Substitutions in a helical minibinder against V-type ATP synthase subunit F

The binder covered a largely hydrophobic surface of V-type ATP synthase subunit F from a Cloacimonadota bacterium, formed by a group of strands and the helices and loops around them. All structures and binding effects described here were predicted by computation, and none was measured in the laboratory.

Target sequence: MRGKIAAIGEQDIIEPLKMVGVDIYPVTQTNVKEILLSIVNKGYSVVLIGEDSIEGIEELFLKLSLKPMPSIIPIPGKGKSKGFAYKRLREIIKKAVGTDILKEEQ

Starting sequence of the 89-residue binder: MSEEEKEKLKAEWKQVVNMAALALAKKKVKYLDKLSKEMGGSEEYKEKAIAHNAKIQAYVQMMDQAADNGEYDKVDKLMDKALKEIGKE

The binder met the target mainly through its first two helices. In each round a script made a pair of substitutions in the best design so far, and the pair was kept only if it ranked higher than that design. Because the substitutions came together, their individual effects could only be inferred. Target residues are marked as such, and all others belong to the binder.

The first round introduced V29I and A58V, and the variant ranked far lower than the starting design. In helix 1, V29 had rested on target M1, K4 and I5, whereas the longer isoleucine kept I5 and shifted toward target G3, S45 and V46. In helix 2, position 58 exchanged target L102 for L89. Contacts made by K28, K30 and A54 also disappeared, suggesting that the added bulk disturbed nearby packing.

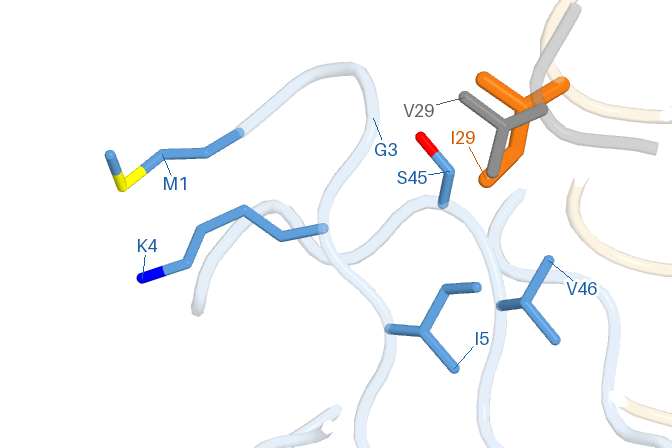
V29I beside target M1, K4, I5 and V46, with the old side chain in gray, the new one in orange and target residues in blue. These views use one predicted model apiece and draw its polar contacts as dashes; only those that persist from model to model count as bonds in the text.

K46L and I56Y, both in helix 2, were predicted to destabilize the complex severely. K46 had lain against target P68, and I56 against target I73 on a strand. The variant could not be placed reliably on the target, so no new contacts were available to explain the loss.

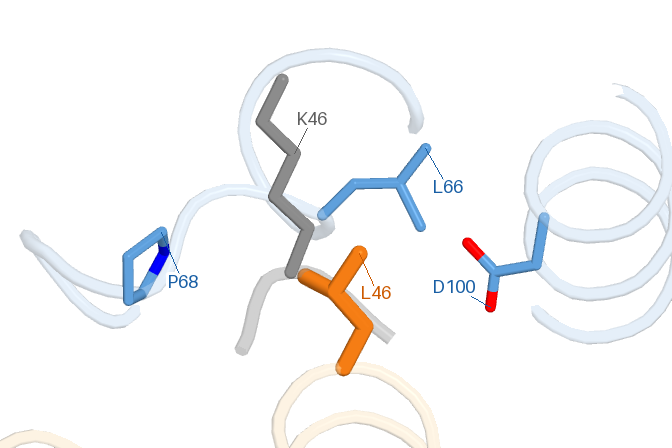
K46L with target L66, P68 and D100.

With Q15M and A21E, the design ranked much lower and bound in a different modelled orientation. Q15 had had no persistent partner, but the methionine lay against target A85, R88 and L89. A21 had grazed target L48 and I75, and the glutamate met target I73. Placing a charge among these hydrophobic strand residues may have disfavored the original arrangement.

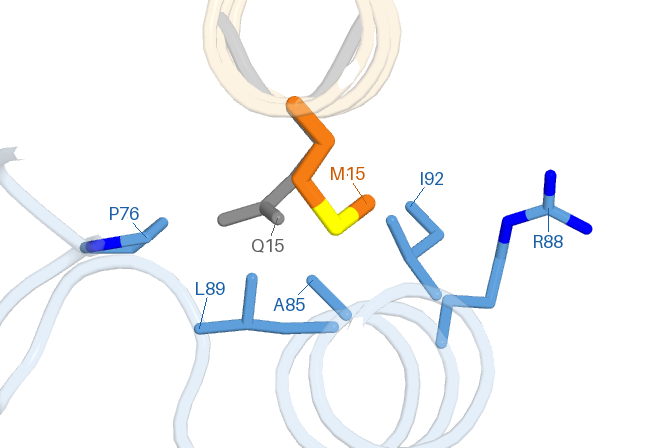
Q15M near target A85, R88 and L89, with the old binder laid onto the new pose.

Round 4 combined K28Y with D64E and gave a strong predicted destabilization. The tyrosine retained the lysine's packing on target V46 and S71 and added a hydrogen bond to S71. E64, like the aspartate, touched target P76 and S81 and sat near the like charge of target E51. Y45 and A58 lost their contacts, but the small changes at the substituted sites did not explain so large a drop.

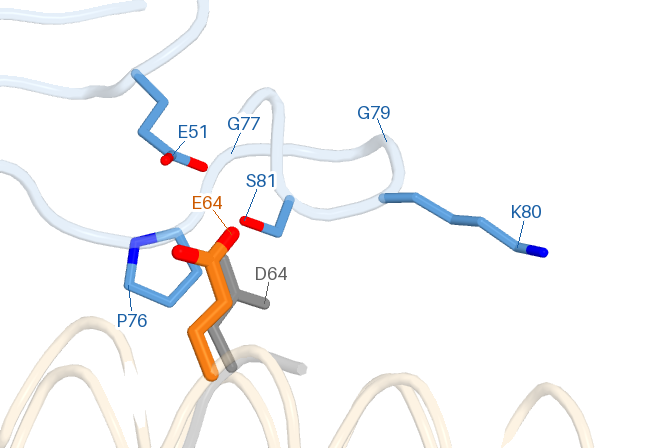
D64E with target E51, P76 and S81.

Q15V together with L22D ranked far lower, and no dependable binding arrangement emerged. Q15 had made no lasting contact, while L22 had packed against target V20 and V22. An aspartate there would have to give up water without finding a polar partner, which made it the likelier cause.

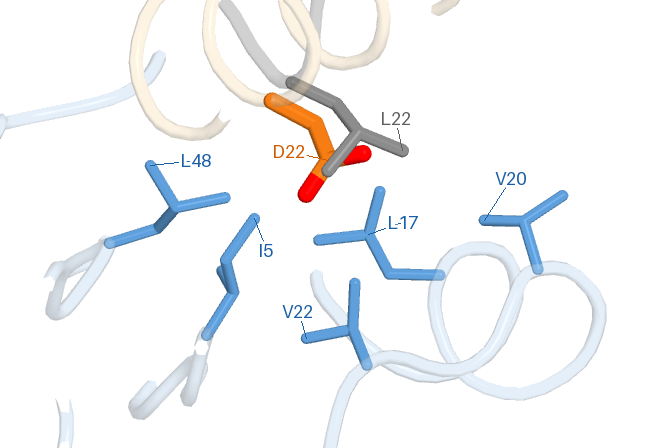
L22D near target L17, V20 and V22, with the variant laid onto the earlier design's pose.

The next pair, A21M and Y59H, was also predicted to destabilize the complex greatly, leaving its geometry uncertain. Y59 had not consistently touched the target, and A21 had only brushed target L48 and I75. Since both glutamate and the uncharged methionine fared poorly at position 21, there may have been little room beyond a methyl group.

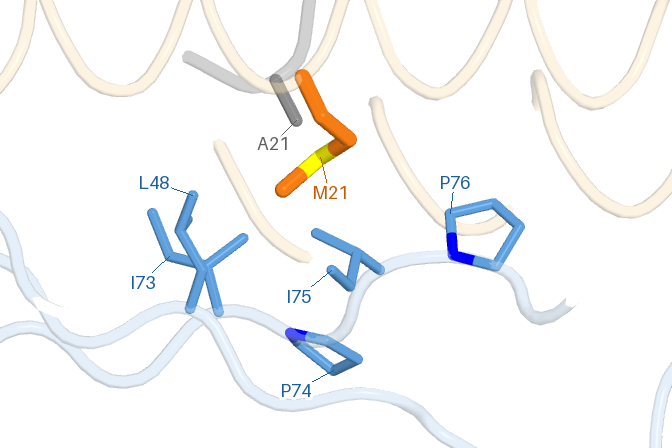
A21M with target L48, I73 and I75.

In round 7, L22V and L32R ranked higher than the starting design and were carried forward. The shorter valine kept target V20 and V22 and added target L17. Nearby, M19 gained target P16 and L17, and A25 gained target I5, as though helix 1 had settled more closely. L32 had simply leaned on target S45, whereas the arginine packed on target M69 and hydrogen-bonded to target S71 and the backbone of target P68. Either the closer fit or the polar bonds could have contributed.

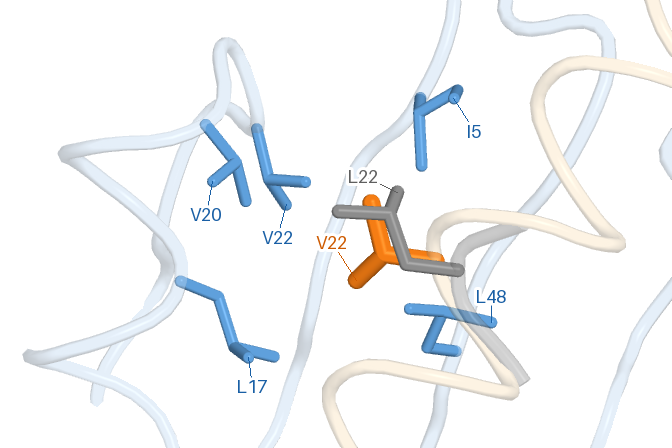
L22V with target L17, V20 and V22.

Adding Q15K and I50A to this design lowered its rank. The lysine gave up the glutamine's faint contact with target D12, I13 and P16. In helix 2, I50 had packed against target L66, K67, P68 and I92, and alanine held none of them. The loss of this hydrophobic packing was the more plausible explanation.

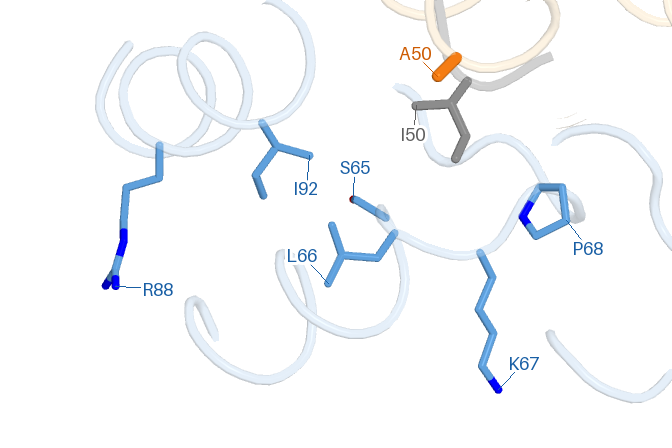
I50A with target L66, K67, P68 and I92.

Y45K and I56E left the ranking essentially unchanged and were not kept. Y45 had by then only skimmed target P68, so lysine forfeited little. The glutamate preserved the packing on target I73 and added a hydrogen bond to target S71, which may have offset the cost of bringing a charge to the interface.

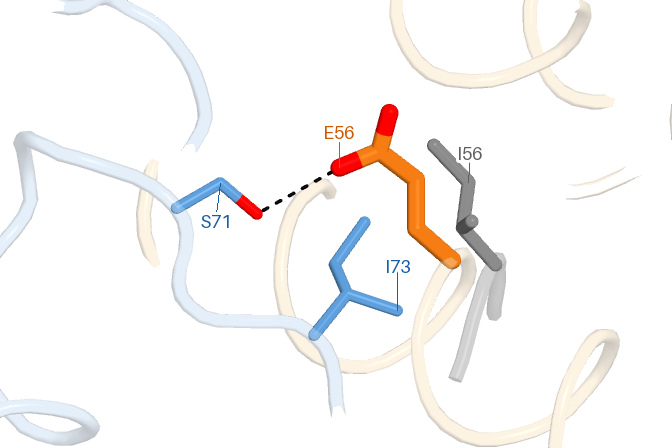
I56E with target S71 and I73.

For A25V and K55A, the prediction was a much less stable complex. K55 had offered only a glancing contact with target L89, which alanine lacked. V25 touched the same strand residues as A25, target I5 and V46, but K26 left target M1 and K28 left target V46 and S71. The branched side chain may have wedged helix 1 away from the strands.

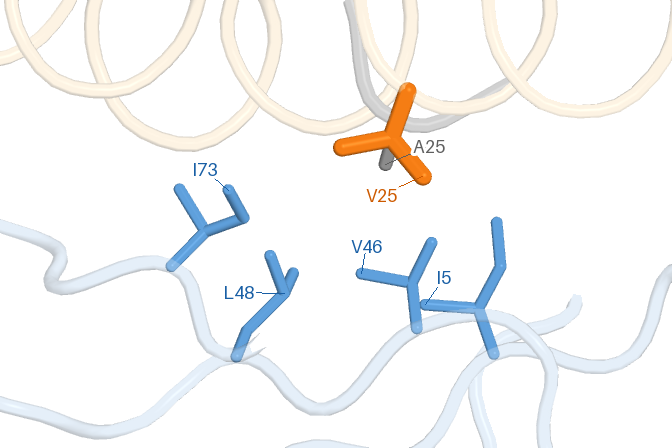
A25V with target I5, V46 and L48.

Round 11 brought V29A and Q57E, which ranked far below the best design so far. Alanine reached only target G3 in place of M1, K4 and I5, and K26 and K30 also lost target M1. The glutamate stayed on target I73 and P74 and formed a salt bridge with target R88, but lost the glutamine's hydrogen bond to the backbone of target I72 and its contact with target A85. The salt bridge apparently did not repay these losses.

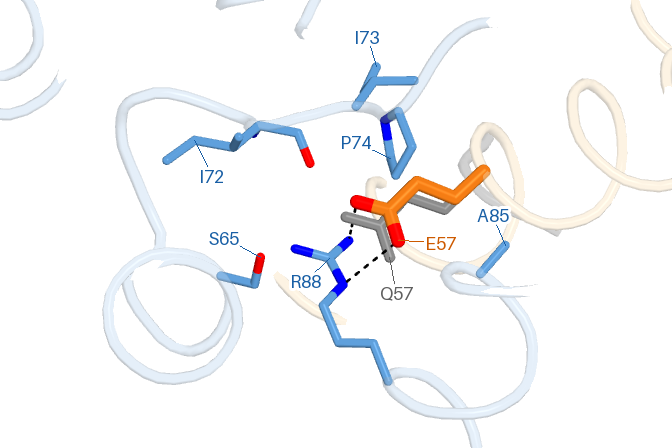
Q57E with target I72, I73, P74 and R88.

R32I with D64W made little difference to predicted stability and was set aside. Isoleucine kept target M69 but could not form the arginine's hydrogen bonds. Tryptophan removed the like-charge pairing with target E51 and spread over target E51, I75, P76 and S81. A gain at one site may have cancelled a loss at the other, or neither may have mattered much.

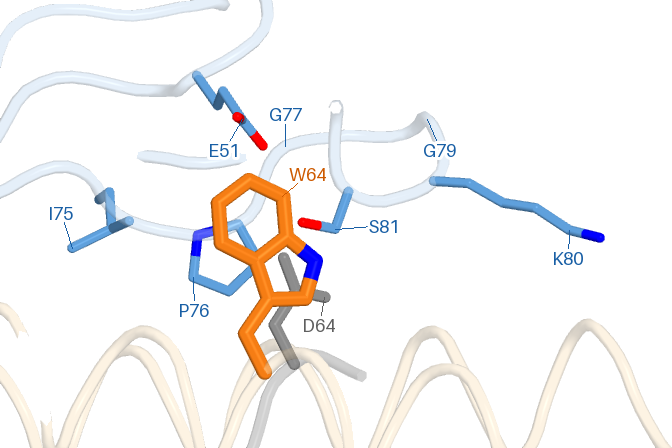
D64W with target E51, I75, P76 and S81.

After V29Q and Q65V, the rank fell steeply. Position 65 remained in marginal contact with target S81. Q29 hydrogen-bonded to the backbone of target G3 but abandoned the valine's packing on target M1, K4 and I5, and K26 and K30 again came off target M1. A polar bond seemed a poor replacement for that packing.

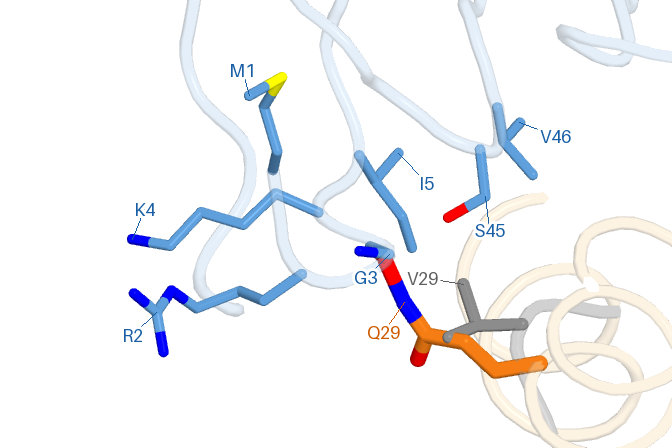
V29Q with target M1, G3, K4 and I5.

V22A and D64L were predicted to be strongly destabilizing. Alanine at position 22 only grazed the hydrophobic patch around target L17 and V20, and the contacts of N18 and M19 shifted. L64 packed on target E51, I75 and P76, though no longer on S81. Because tryptophan had been tolerated at position 64, the underfilled patch was the likelier cause.

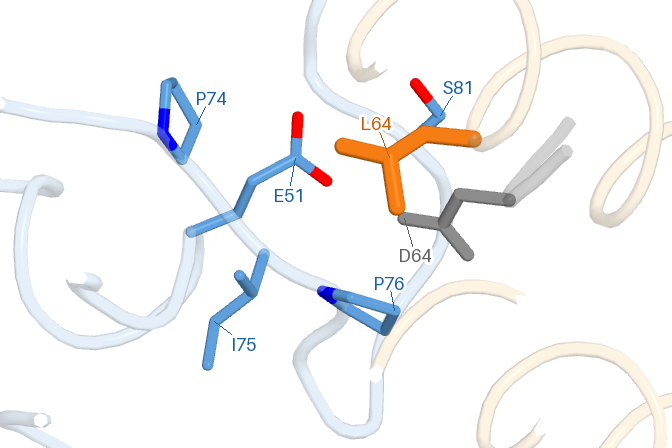
D64L with target E51, I75 and P76.

Round 15 paired E38K with Q57A, which together were predicted to stabilize the complex and became the best design so far. Neither residue at position 38 touched the target consistently. Alanine at position 57 kept target I73 and A85 while giving up target P74 and the backbone hydrogen bond to target I72, and R32 gained target S45. The contacts did not clearly explain the improvement, although a small side chain may have eased the fit of helix 2.

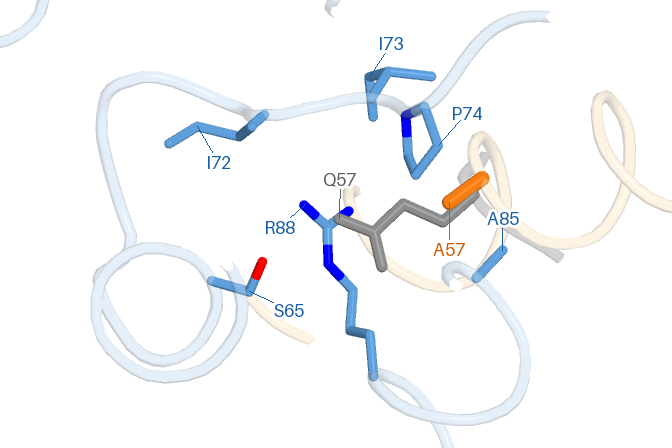
Q57A with target I72, I73, P74 and A85.

On this background, V29S and D64E ranked lower. Serine traded the packing on target M1, K4 and I5 for a hydrogen bond to target S45, and K28 lost target V46. E64 kept the aspartate's contacts and its closeness to target E51, so lost packing at position 29 was again a reasonable explanation.

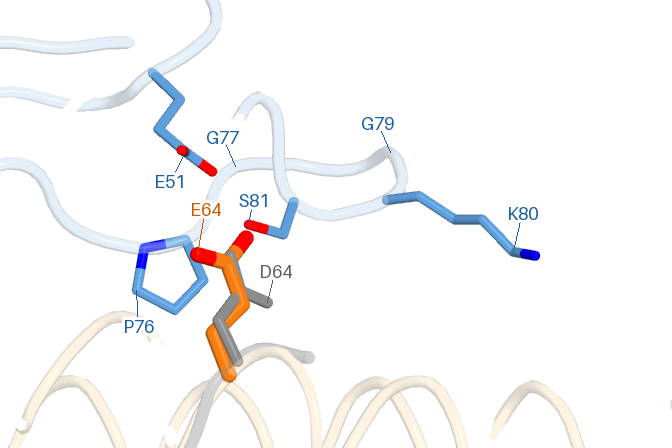
D64E with target E51, P76 and S81.

The variant with V29I and Q61E ranked about level with the best design so far and was not adopted. Isoleucine covered target K4, I5, S45 and V46, which suggested that the first round's drop owed more to A58V, although the background differed. E61 kept the glutamine's hydrogen bonds to the backbone of target A85 and Y86 and added one to target F84, perhaps balancing its repulsion from target E51.

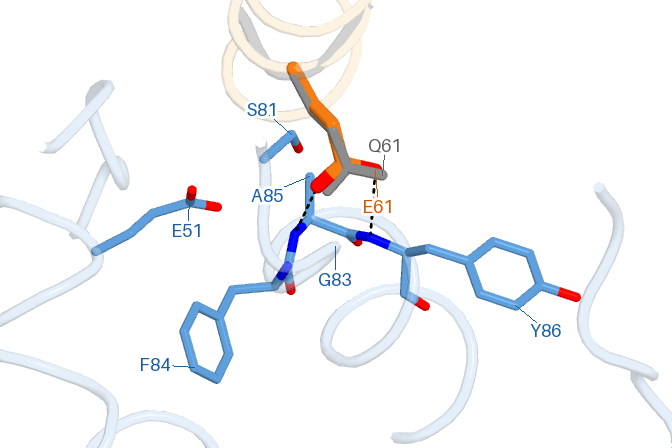
Q61E with target E51, F84, A85 and Y86.

N53K and D64N were predicted to destabilize the complex. N53 had hydrogen-bonded to target S71 and the backbone of target P68, whereas the longer lysine bonded to the backbone of target S65. Neighboring I50 and A57 lost target I92 and A85, respectively. N64 replaced the like-charge pairing with a hydrogen bond to target E51, so the disruption around position 53 seemed the more probable cause.

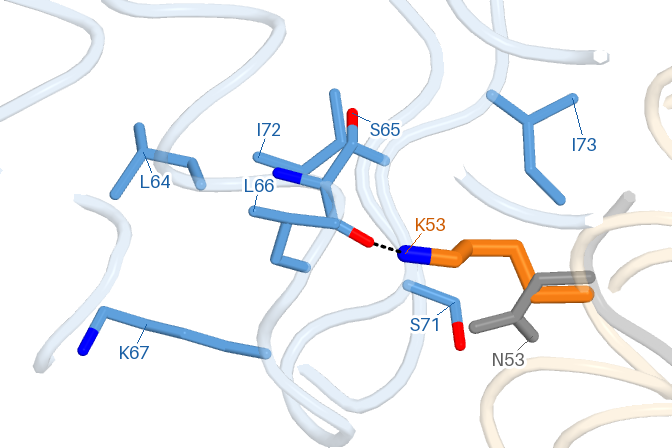
N53K with target S65, L66 and S71.

The best design overall came from round 15 and carried L22V, L32R, E38K and Q57A. It ranked far higher than the starting design, and its interface was predicted with confidence.

Final sequence: MSEEEKEKLKAEWKQVVNMAAVALAKKKVKYRDKLSKKMGGSEEYKEKAIAHNAKIAAYVQMMDQAADNGEYDKVDKLMDKALKEIGKE

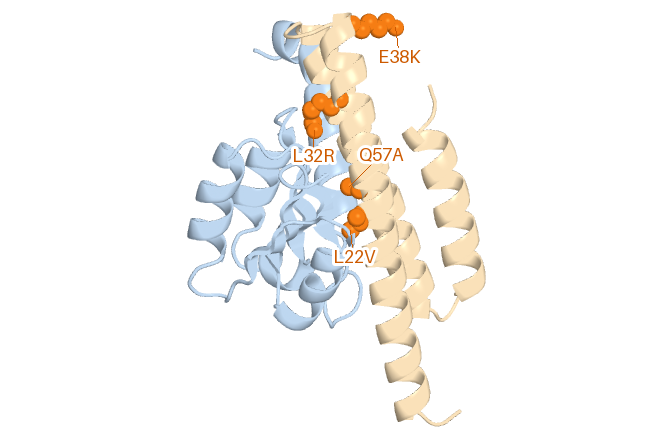
The final complex, with the target in pale blue, the binder in pale orange and the side chains that differ from the start as orange spheres.

On helix 1, the predictions favored closely fitted hydrophobic side chains: valine at position 22 against target L17, V20 and V22, valine or isoleucine at 29 against target K4 and I5, and alanine at 21 and 25, facing the strands. Arginine at 32 supplied hydrogen bonds near target S71, though it was not shown to be essential. On helix 2, they favored isoleucine at 50 against target L66, P68 and I92, asparagine at 53 beside target S71, alanine at 57, and a side chain at 61 able to bond to the backbone of target A85 and Y86.

With the caution that every substitution was tested in a pair, the predictions argued against extra bulk at 21, 25 and probably 58, charge at 21 or 22, alanine at 22 or 50, and small or polar residues at 29. Removing the negative charge at 64, beside target E51, never produced a higher rank, and new hydrogen bonds or salt bridges generally failed to make up for lost hydrophobic packing.